Shaping a minibinder against a bacterial acetyltransferase

The target is a bacterial acetyltransferase, possibly a single domain of the full protein. Its site combines a largely aromatic and aliphatic helical surface with a more polar edge of strand and loop. The binder is a 65-residue helical miniprotein. Every structure and change in binding described here is computed, not measured.

Target sequence: MKNTNKKALLEELNEEDLNIYYYWKYLEPLQKAKEWNGPYIEEEKITFTEFENKYREHKYLYKNTLSTLAIKYENDFLGVVTSYWKDKKSKWLECGIVIYKNNNWEQGLGSQVFKEWIDYLFKETNANRIGISTWSGNIRMMKVASKSGMIEEARIRRGRVVKGDFYDAIQMGILREEWQNFNSISSK

Starting binder sequence: MRRPRLSRSNARPIKRFFLRQFLEQSSSLSSDDRRRLRDAISAFRRNDDAFPAAFSAYLEVIERQ

Folding the sequences together gives this model.
């Protein structure tokens, strides 16, 4: 259901969402999200069939828990929240958020969606911790993670190269018990 | 419930992108491919529900997928 008071929703991707996702990820020539989300990664374009197959192959993290949800605002596809097991034995999820159409978005809407994603992942999996990997130039992502209760856990100096300049590789994360406490304080 | 339509804010840039790619590549397309893609893009420009067909045509003709 649409929230006319600037609330984004997380939903399972339908087939058209998957087409739109492929468009923004691989076809859009002026993709601004790539300037922020992993610009240090050389990403090879894959076919839509390969993209679909990978999506379906990794669709579920844990039992019936979806690994990827669409970010929707007024039925508008804005991006995705993602996740994968960094290490399943240690119950370590990594997650992400990418917003392809963020010109009209305030930081607060991205933070609201990311908090809901963390909550979903802790509720619907056995994860002990959830983390992110980013870079020191992505101030937006670092702030979103910090507002969700994540702390900086590692900074590998000059571990990333972006447009010929060195930046630090950043890891942030939150433990399950920390999330439980964060929600308790936030609800007050 | 009826399947949600493609939003205008996604439809407009995608329509623009498909048309631009068609115009830039048209001289390298066969007559059949040119007609097929033009017709699919035109249908999509008239009706957002034609997006899946236009997307498939674009991928097959321009991206060779």
């Amino acid at each position: 259901m649409k929230n006319t008071n600037k609330k984004a929703l997380l939903e399972e991707l339908n087939e058209e969402d998957l087409n739109i996702y492929y468009y923004w990820k691989y076809l859009e020539p002026l993709q601004k999200a790539k300037e922020w989300n992993g610009p240090y990664i050389e990403e090879e374009k894959i076919t839509f069939t390969e993209f679909e197959n990978k999506y379906r192959e990794h669709k579920y993290l844990y039992k019936n828990t979806l690994s990827t949800l669409a970010i929707k605002y007024e039925n508008d596809f804005l991006g995705v929240v993602t996740s994968y097991w960094k290490d399943k034995k240690s119950k370590w999820l990594e997650c992400g958020i990418v917003i392809y159409k963020n010109n009209n978005w305030e930081q607060g809407l991205g933070s609201q969606v990311f908090k809901e994603w963390i909550d979903y992942l802790f509720k619907e999996t056995n994860a002990n911790r959830i983390g992110i990997s980013t870079w020191s130039g992505n101030i937006r992502m670092m702030k979103v993670a910090s507002k969700s209760g994540m702390i900086e856990e590692a900074r590998i100096r000059r571990g990333r190269v972006v447009k010929g300049d060195f930046y630090d590789a950043i890891q942030m994360g939150i433990l399950r018990e920390e999330w439980q406490n964060f929600n308790s304080i936030s609800s007050k | 419930m009826r399947r949600p339509r493609l939003s205008r804010s996604n439809a407009r840039p995608i329509k623009r992108f498909f048309l631009r790619q068609f115009l830039e590549q048209s001289s390298s397309l066969s007559s059949d491919d040119r007609r097929r893609l033009r017709d699919a893009i035109s249908a999509f420009r008239r009706n957002d529900d034609a997006f899946p067909a236009a997307f498939s045509a674009y991928l097959e003709v321009i991206e060779r997928q």

In the starting model, the binder's N-terminal loop and first helix run past the target's I20, Y23, W24 and D76, while its third helix lies along the target's N19, Y22, L27 and F48. Each step makes one replacement in the parent, the best design so far.

The first step is A57V, in the third helix, and swapping it into the parent does not appreciably alter predicted binding. Neither alanine nor valine makes steady contact with the target, so the extra methyl groups have nothing there to work on. The parent keeps A57.

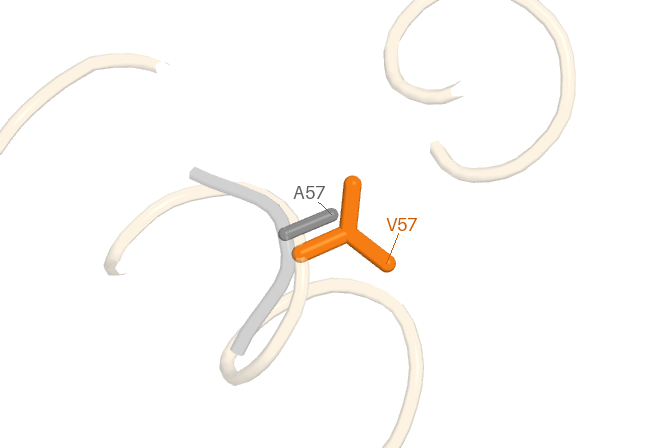
A57V, with the old side chain gray and the new one orange; target residues are blue in the close-ups, but none is near enough to appear here. The close-ups each come from a single predicted structure, whose polar contacts are dashed; the discussion ignores those that don't recur across predictions.

With F17I installed in the first helix, the design is predicted to be a far inferior binder. The parent's phenylalanine rests against the target's Y23, L27 and P29, whereas the variant cannot be placed on the target with confidence. Isoleucine is still hydrophobic, but it is shorter and branched, and probably cannot cover the patch as a flat ring does. F17 stays.

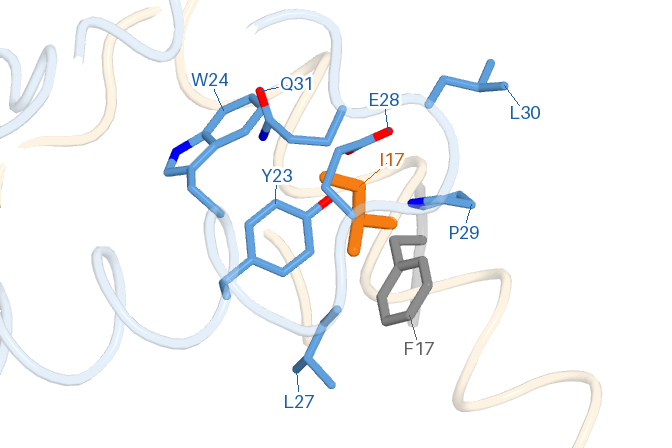
F17I laid onto the parent's pose, with the target's Y23, W24, L27, P29 and neighbors.

Next is F55H, in the third helix, and honestly the prediction looks like a big step backward. Phenylalanine sits against the target's N19, Y22 and F48. Histidine keeps those partners and adds a hydrogen bond to N19; elsewhere, the binder's L59 picks up the target's Y22 and its P13 leaves the target's W24. The likely cost is partly burying a polar ring among aromatic neighbors, which the new bond does not repay. The replacement is dropped.

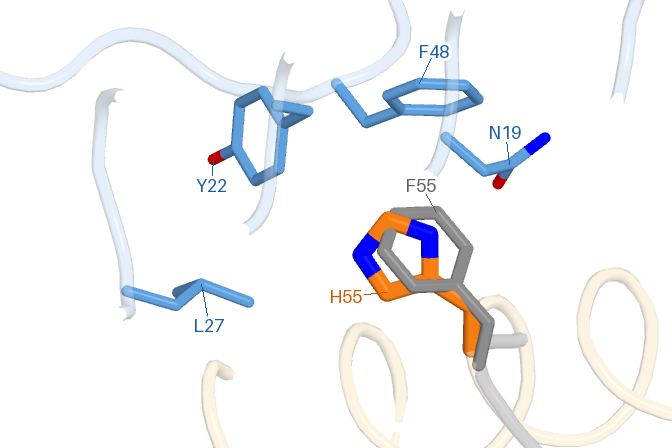
F55H with the target's N19, Y22, L27 and F48.

For the F17N variant, predicted affinity declines steeply. No reliable bound arrangement emerges to compare with the ring's contacts on the target's Y23, L27 and P29. A small amide that prefers water is presumably a poor cover for this greasy patch, and the parent is unchanged.

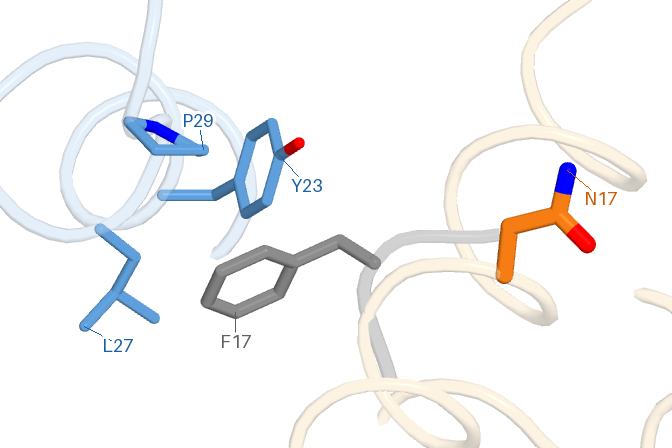
F17N laid onto the parent's pose, with the target's Y23, L27 and P29.

In the F55Y variant, modelled recognition of the target is much poorer than in the parent. Tyrosine hydrogen-bonds to the backbone of the target's N19 and leans on N19 and L27, but gives up Y22 and F48. The binder's P13 again loses the target's W24. Accommodating the hydroxyl seems to draw the ring away from its aromatic partners. As with histidine, a polar group gains a bond in a design that fares worse, so F55 is kept.

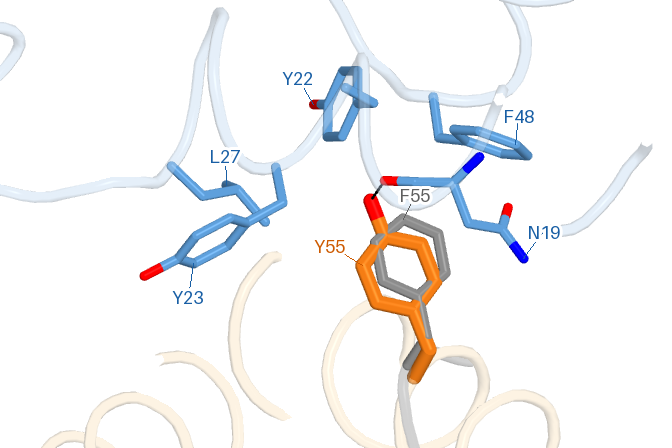
F55Y with the target's N19, Y22, Y23, L27 and F48.

Swapped into the parent's third helix, F51L severely impairs predicted binding. The phenylalanine lies over the target's N19 and I20, while the leucine variant has no dependable docked structure. Leucine keeps the hydrophobic character with less reach and no flat face, which suggests that size and shape matter here. F51 remains.

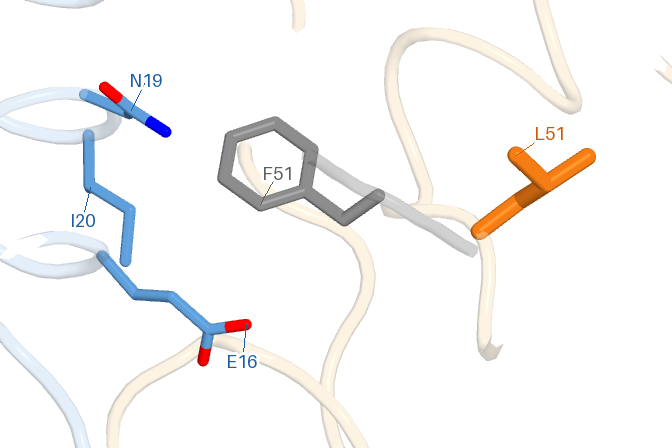
F51L laid onto the parent's pose, with the target's E16, N19 and I20.

With N10V installed in the first helix, the binder is expected to prove inferior. Asparagine hydrogen-bonds to the target's W24 and D76 and to the backbone of its F77, a good use of an amide that both donates and accepts. Valine merely rests against the target's I20 and D76, and the binder also loses the packing of S7 on D76 and of P13 on W24. This polar corner appears to need its hydrogen bonds satisfied, and the parent retains N10.

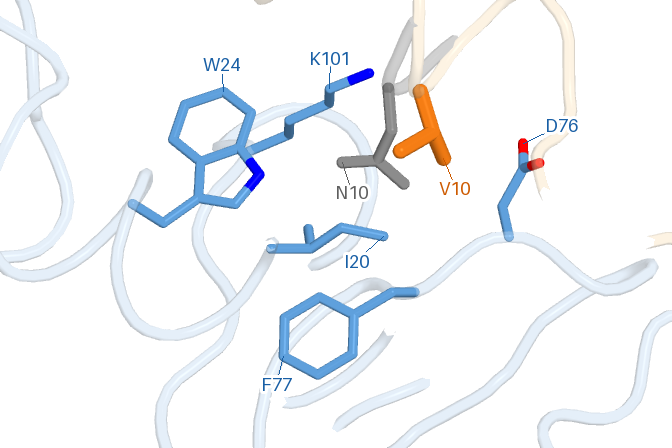
N10V with the target's I20, W24, D76, F77 and K101.

The L59F mutant, altered in the third helix, looks like a serious setback in the calculation. Leucine touches the target's F48, and phenylalanine reaches both F48 and Y22. However, the binder's Y58 comes off the target's L27, its Q65 loses a hydrogen bond to the target's F48 backbone, and its S9 loses a backbone hydrogen bond with the target's K101. The larger ring may prop the helix away from the surface. It is not carried forward.

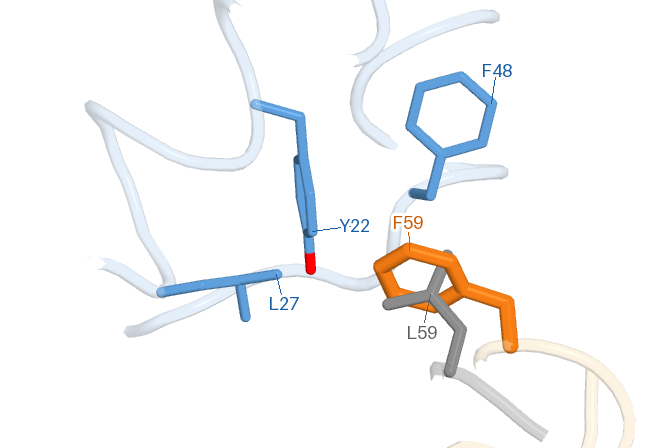
L59F with the target's Y22, L27 and F48.

For the A53E variant, computed affinity holds roughly steady. This third-helix position has no lasting contact with the target as either alanine or glutamate, so the charge probably just meets solvent. The backbone bond between the binder's S9 and the target's K101 disappears at no evident cost. With nothing gained, A53 stays.

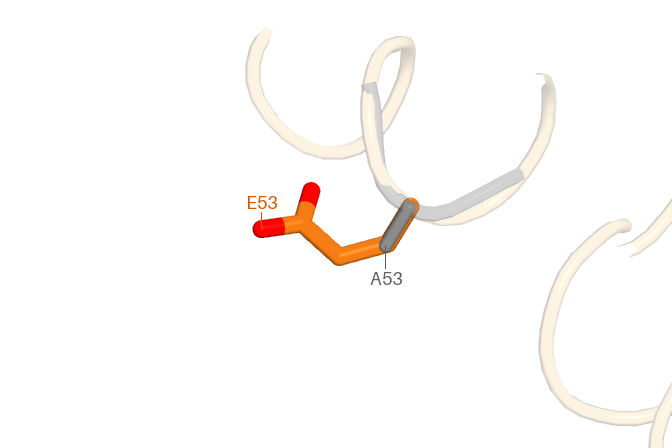
A53E, with no target residue close enough to be drawn.

In the E63K variant, predicted recognition is poorer than in the parent. Glutamate, late in the third helix, lies against the target's L27 and forms a salt bridge with its K45. Lysine only grazes L27 and cannot make the bridge, and the binder's P13 loses the target's W24 as well. Turning an attraction to K45 into a like-charge pairing is the natural explanation. E63 is retained.

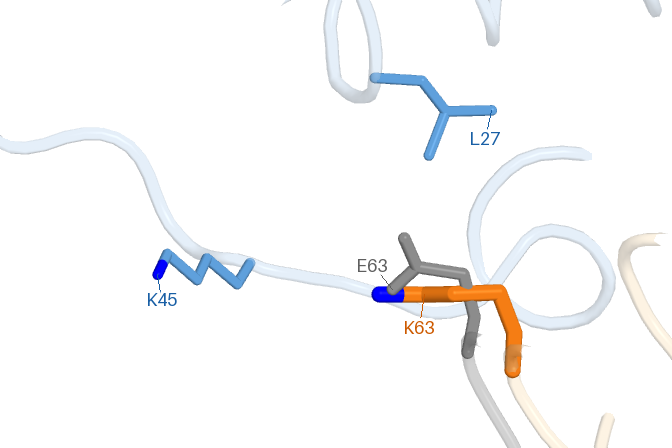
E63K with the target's L27 and K45.

Introduced into the parent, P52Y weakens predicted binding. Proline and tyrosine both just brush the target's N19, so the contacts do not explain the loss. Proline's rigidity might help set the early part of the third helix, but that is conjecture. The parent keeps P52.

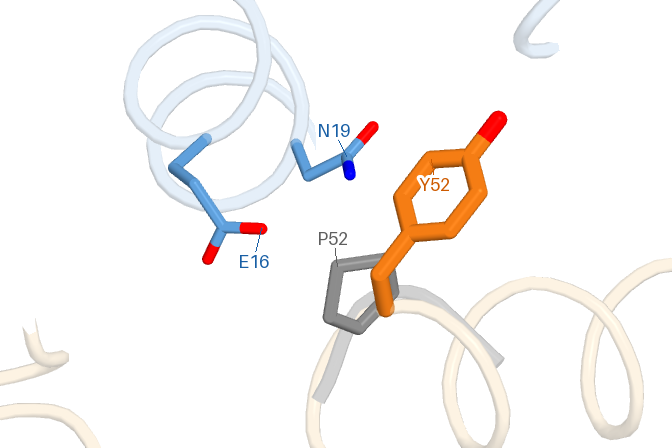
P52Y with the target's E16 and N19.

With F17R installed, the model predicts a much inferior binder, and again offers no trustworthy placement. Arginine is long enough to reach, but would bring a charge to the target's Y23, L27 and P29. Taken with isoleucine and asparagine, it suggests that neither length nor hydrophobicity alone stands in for the aromatic ring. F17 stays.

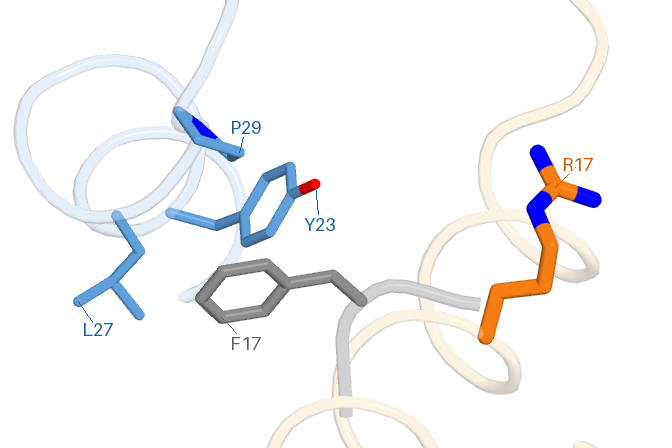
F17R laid onto the parent's pose, with the target's Y23, L27 and P29.

The R16S mutant, changed in the first helix, frankly looks like a large step backward in the prediction. Arginine has no steady contact with the target, yet the serine variant cannot be docked convincingly, so direct contacts give no answer. Serine favors helices less than arginine does and might unsettle the turn carrying the binder's F17. R16 is kept.

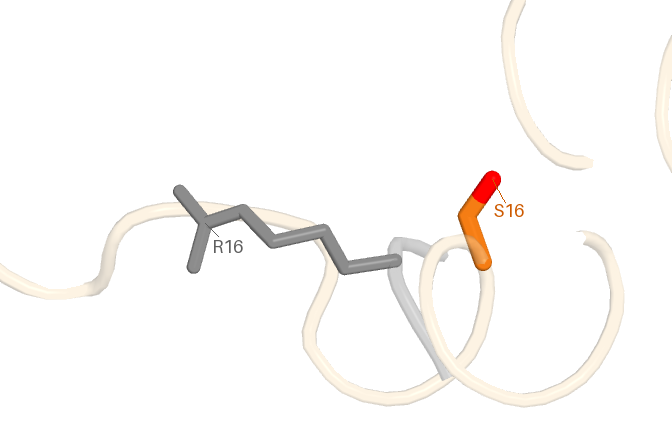
R16S laid onto the parent's pose, with no target residue close enough to be drawn.

For the L59V variant, predicted affinity improves. Valine touches the target's F48 just as leucine does, and the differences lie elsewhere. The binder's E63 now packs against and hydrogen-bonds to the target's Y22, and its P13 gains the target's Y23. In exchange, the binder's F17 leaves P29, its Q65 leaves T47, and its S9 loses the backbone bond with K101. A shorter side chain may let the helix settle more comfortably, which fits the poor showing of phenylalanine here. L59V becomes the parent.

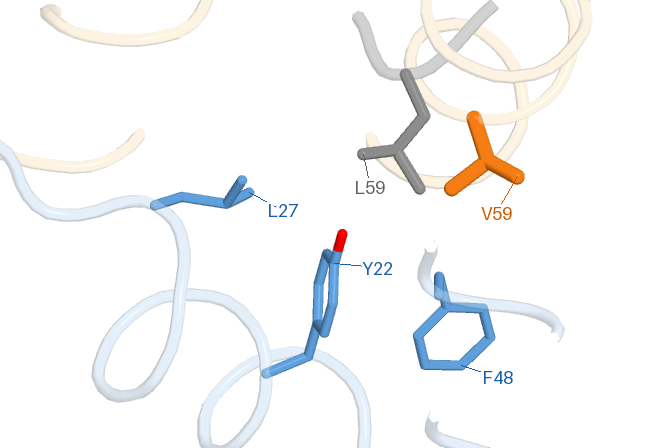
L59V with the target's Y22, L27 and F48.

In the L6I variant, built on that new parent, modelled recognition improves. Both side chains in this N-terminal loop position sit on the target's I20, although the parent's backbone hydrogen bond from L6 to the target's E16 is lost. Instead, the binder's R5 packs on E16 and forms a salt bridge with it, and its P52 also meets E16, while its P13 gives up the target's Y23. Branching nearer the backbone may steer the loop so that R5 faces the acid. L6I is carried forward.

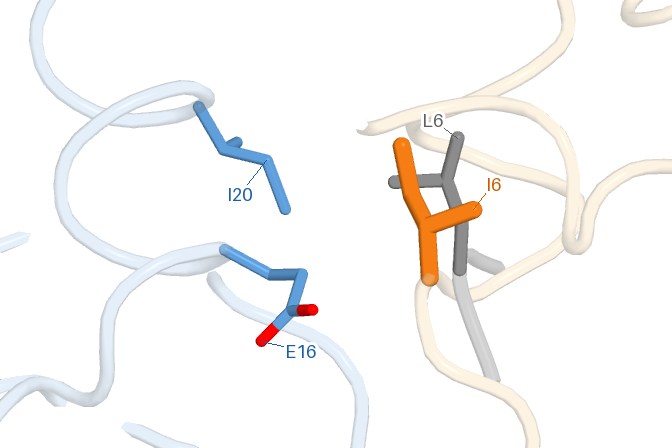
L6I with the target's E16 and I20.

The best design overall combines L59V and L6I. It is predicted to bind far better than the starting design, and its modelled interface is a confident one.

Final binder sequence: MRRPRISRSNARPIKRFFLRQFLEQSSSLSSDDRRRLRDAISAFRRNDDAFPAAFSAYVEVIERQ

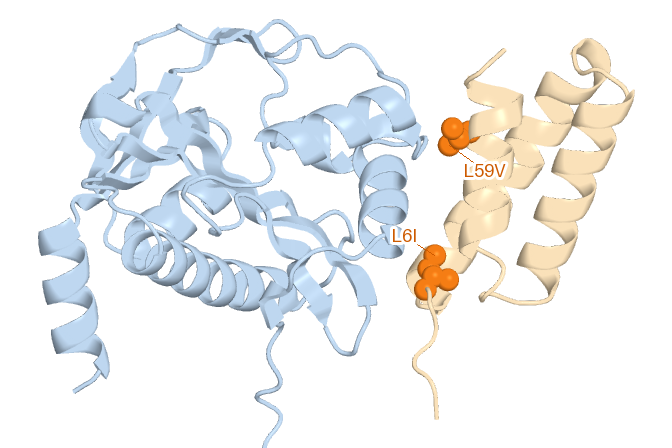
The final complex, with the target pale blue, the binder pale orange and the side chains that differ from the start as orange spheres.

The predictions favor a binder that lays phenylalanines on the target's helical surface: F17 on Y23 and L27, F51 on E16, N19 and I20, and F55 on N19, Y22 and F48. The binder's P13, I14 and Y58 extend that cover, though they are untested. Beside the rings, the models prefer compact branched side chains, with isoleucine at 6 against the target's I20 and valine at 59 against its F48.

At the edges they favor matched polar groups. The binder's N10 bonds to the target's W24, D76, K101 and F77 backbone, with S7 and S9 also engaging D76, and the binder's R5 pairs with the target's E16. Glutamate is preferred to lysine at 63, where it ends up bonding to the target's Y22 and F48 backbone.

The predictions argue against giving up the ring at 17 or 51, adding polarity at 55, enlarging 59, making 10 hydrophobic or reversing the charge at 63. The replacements tried at 53 and 57 make little difference, but R16 and P52 are best left in place, since a binder residue can matter while hardly touching the target.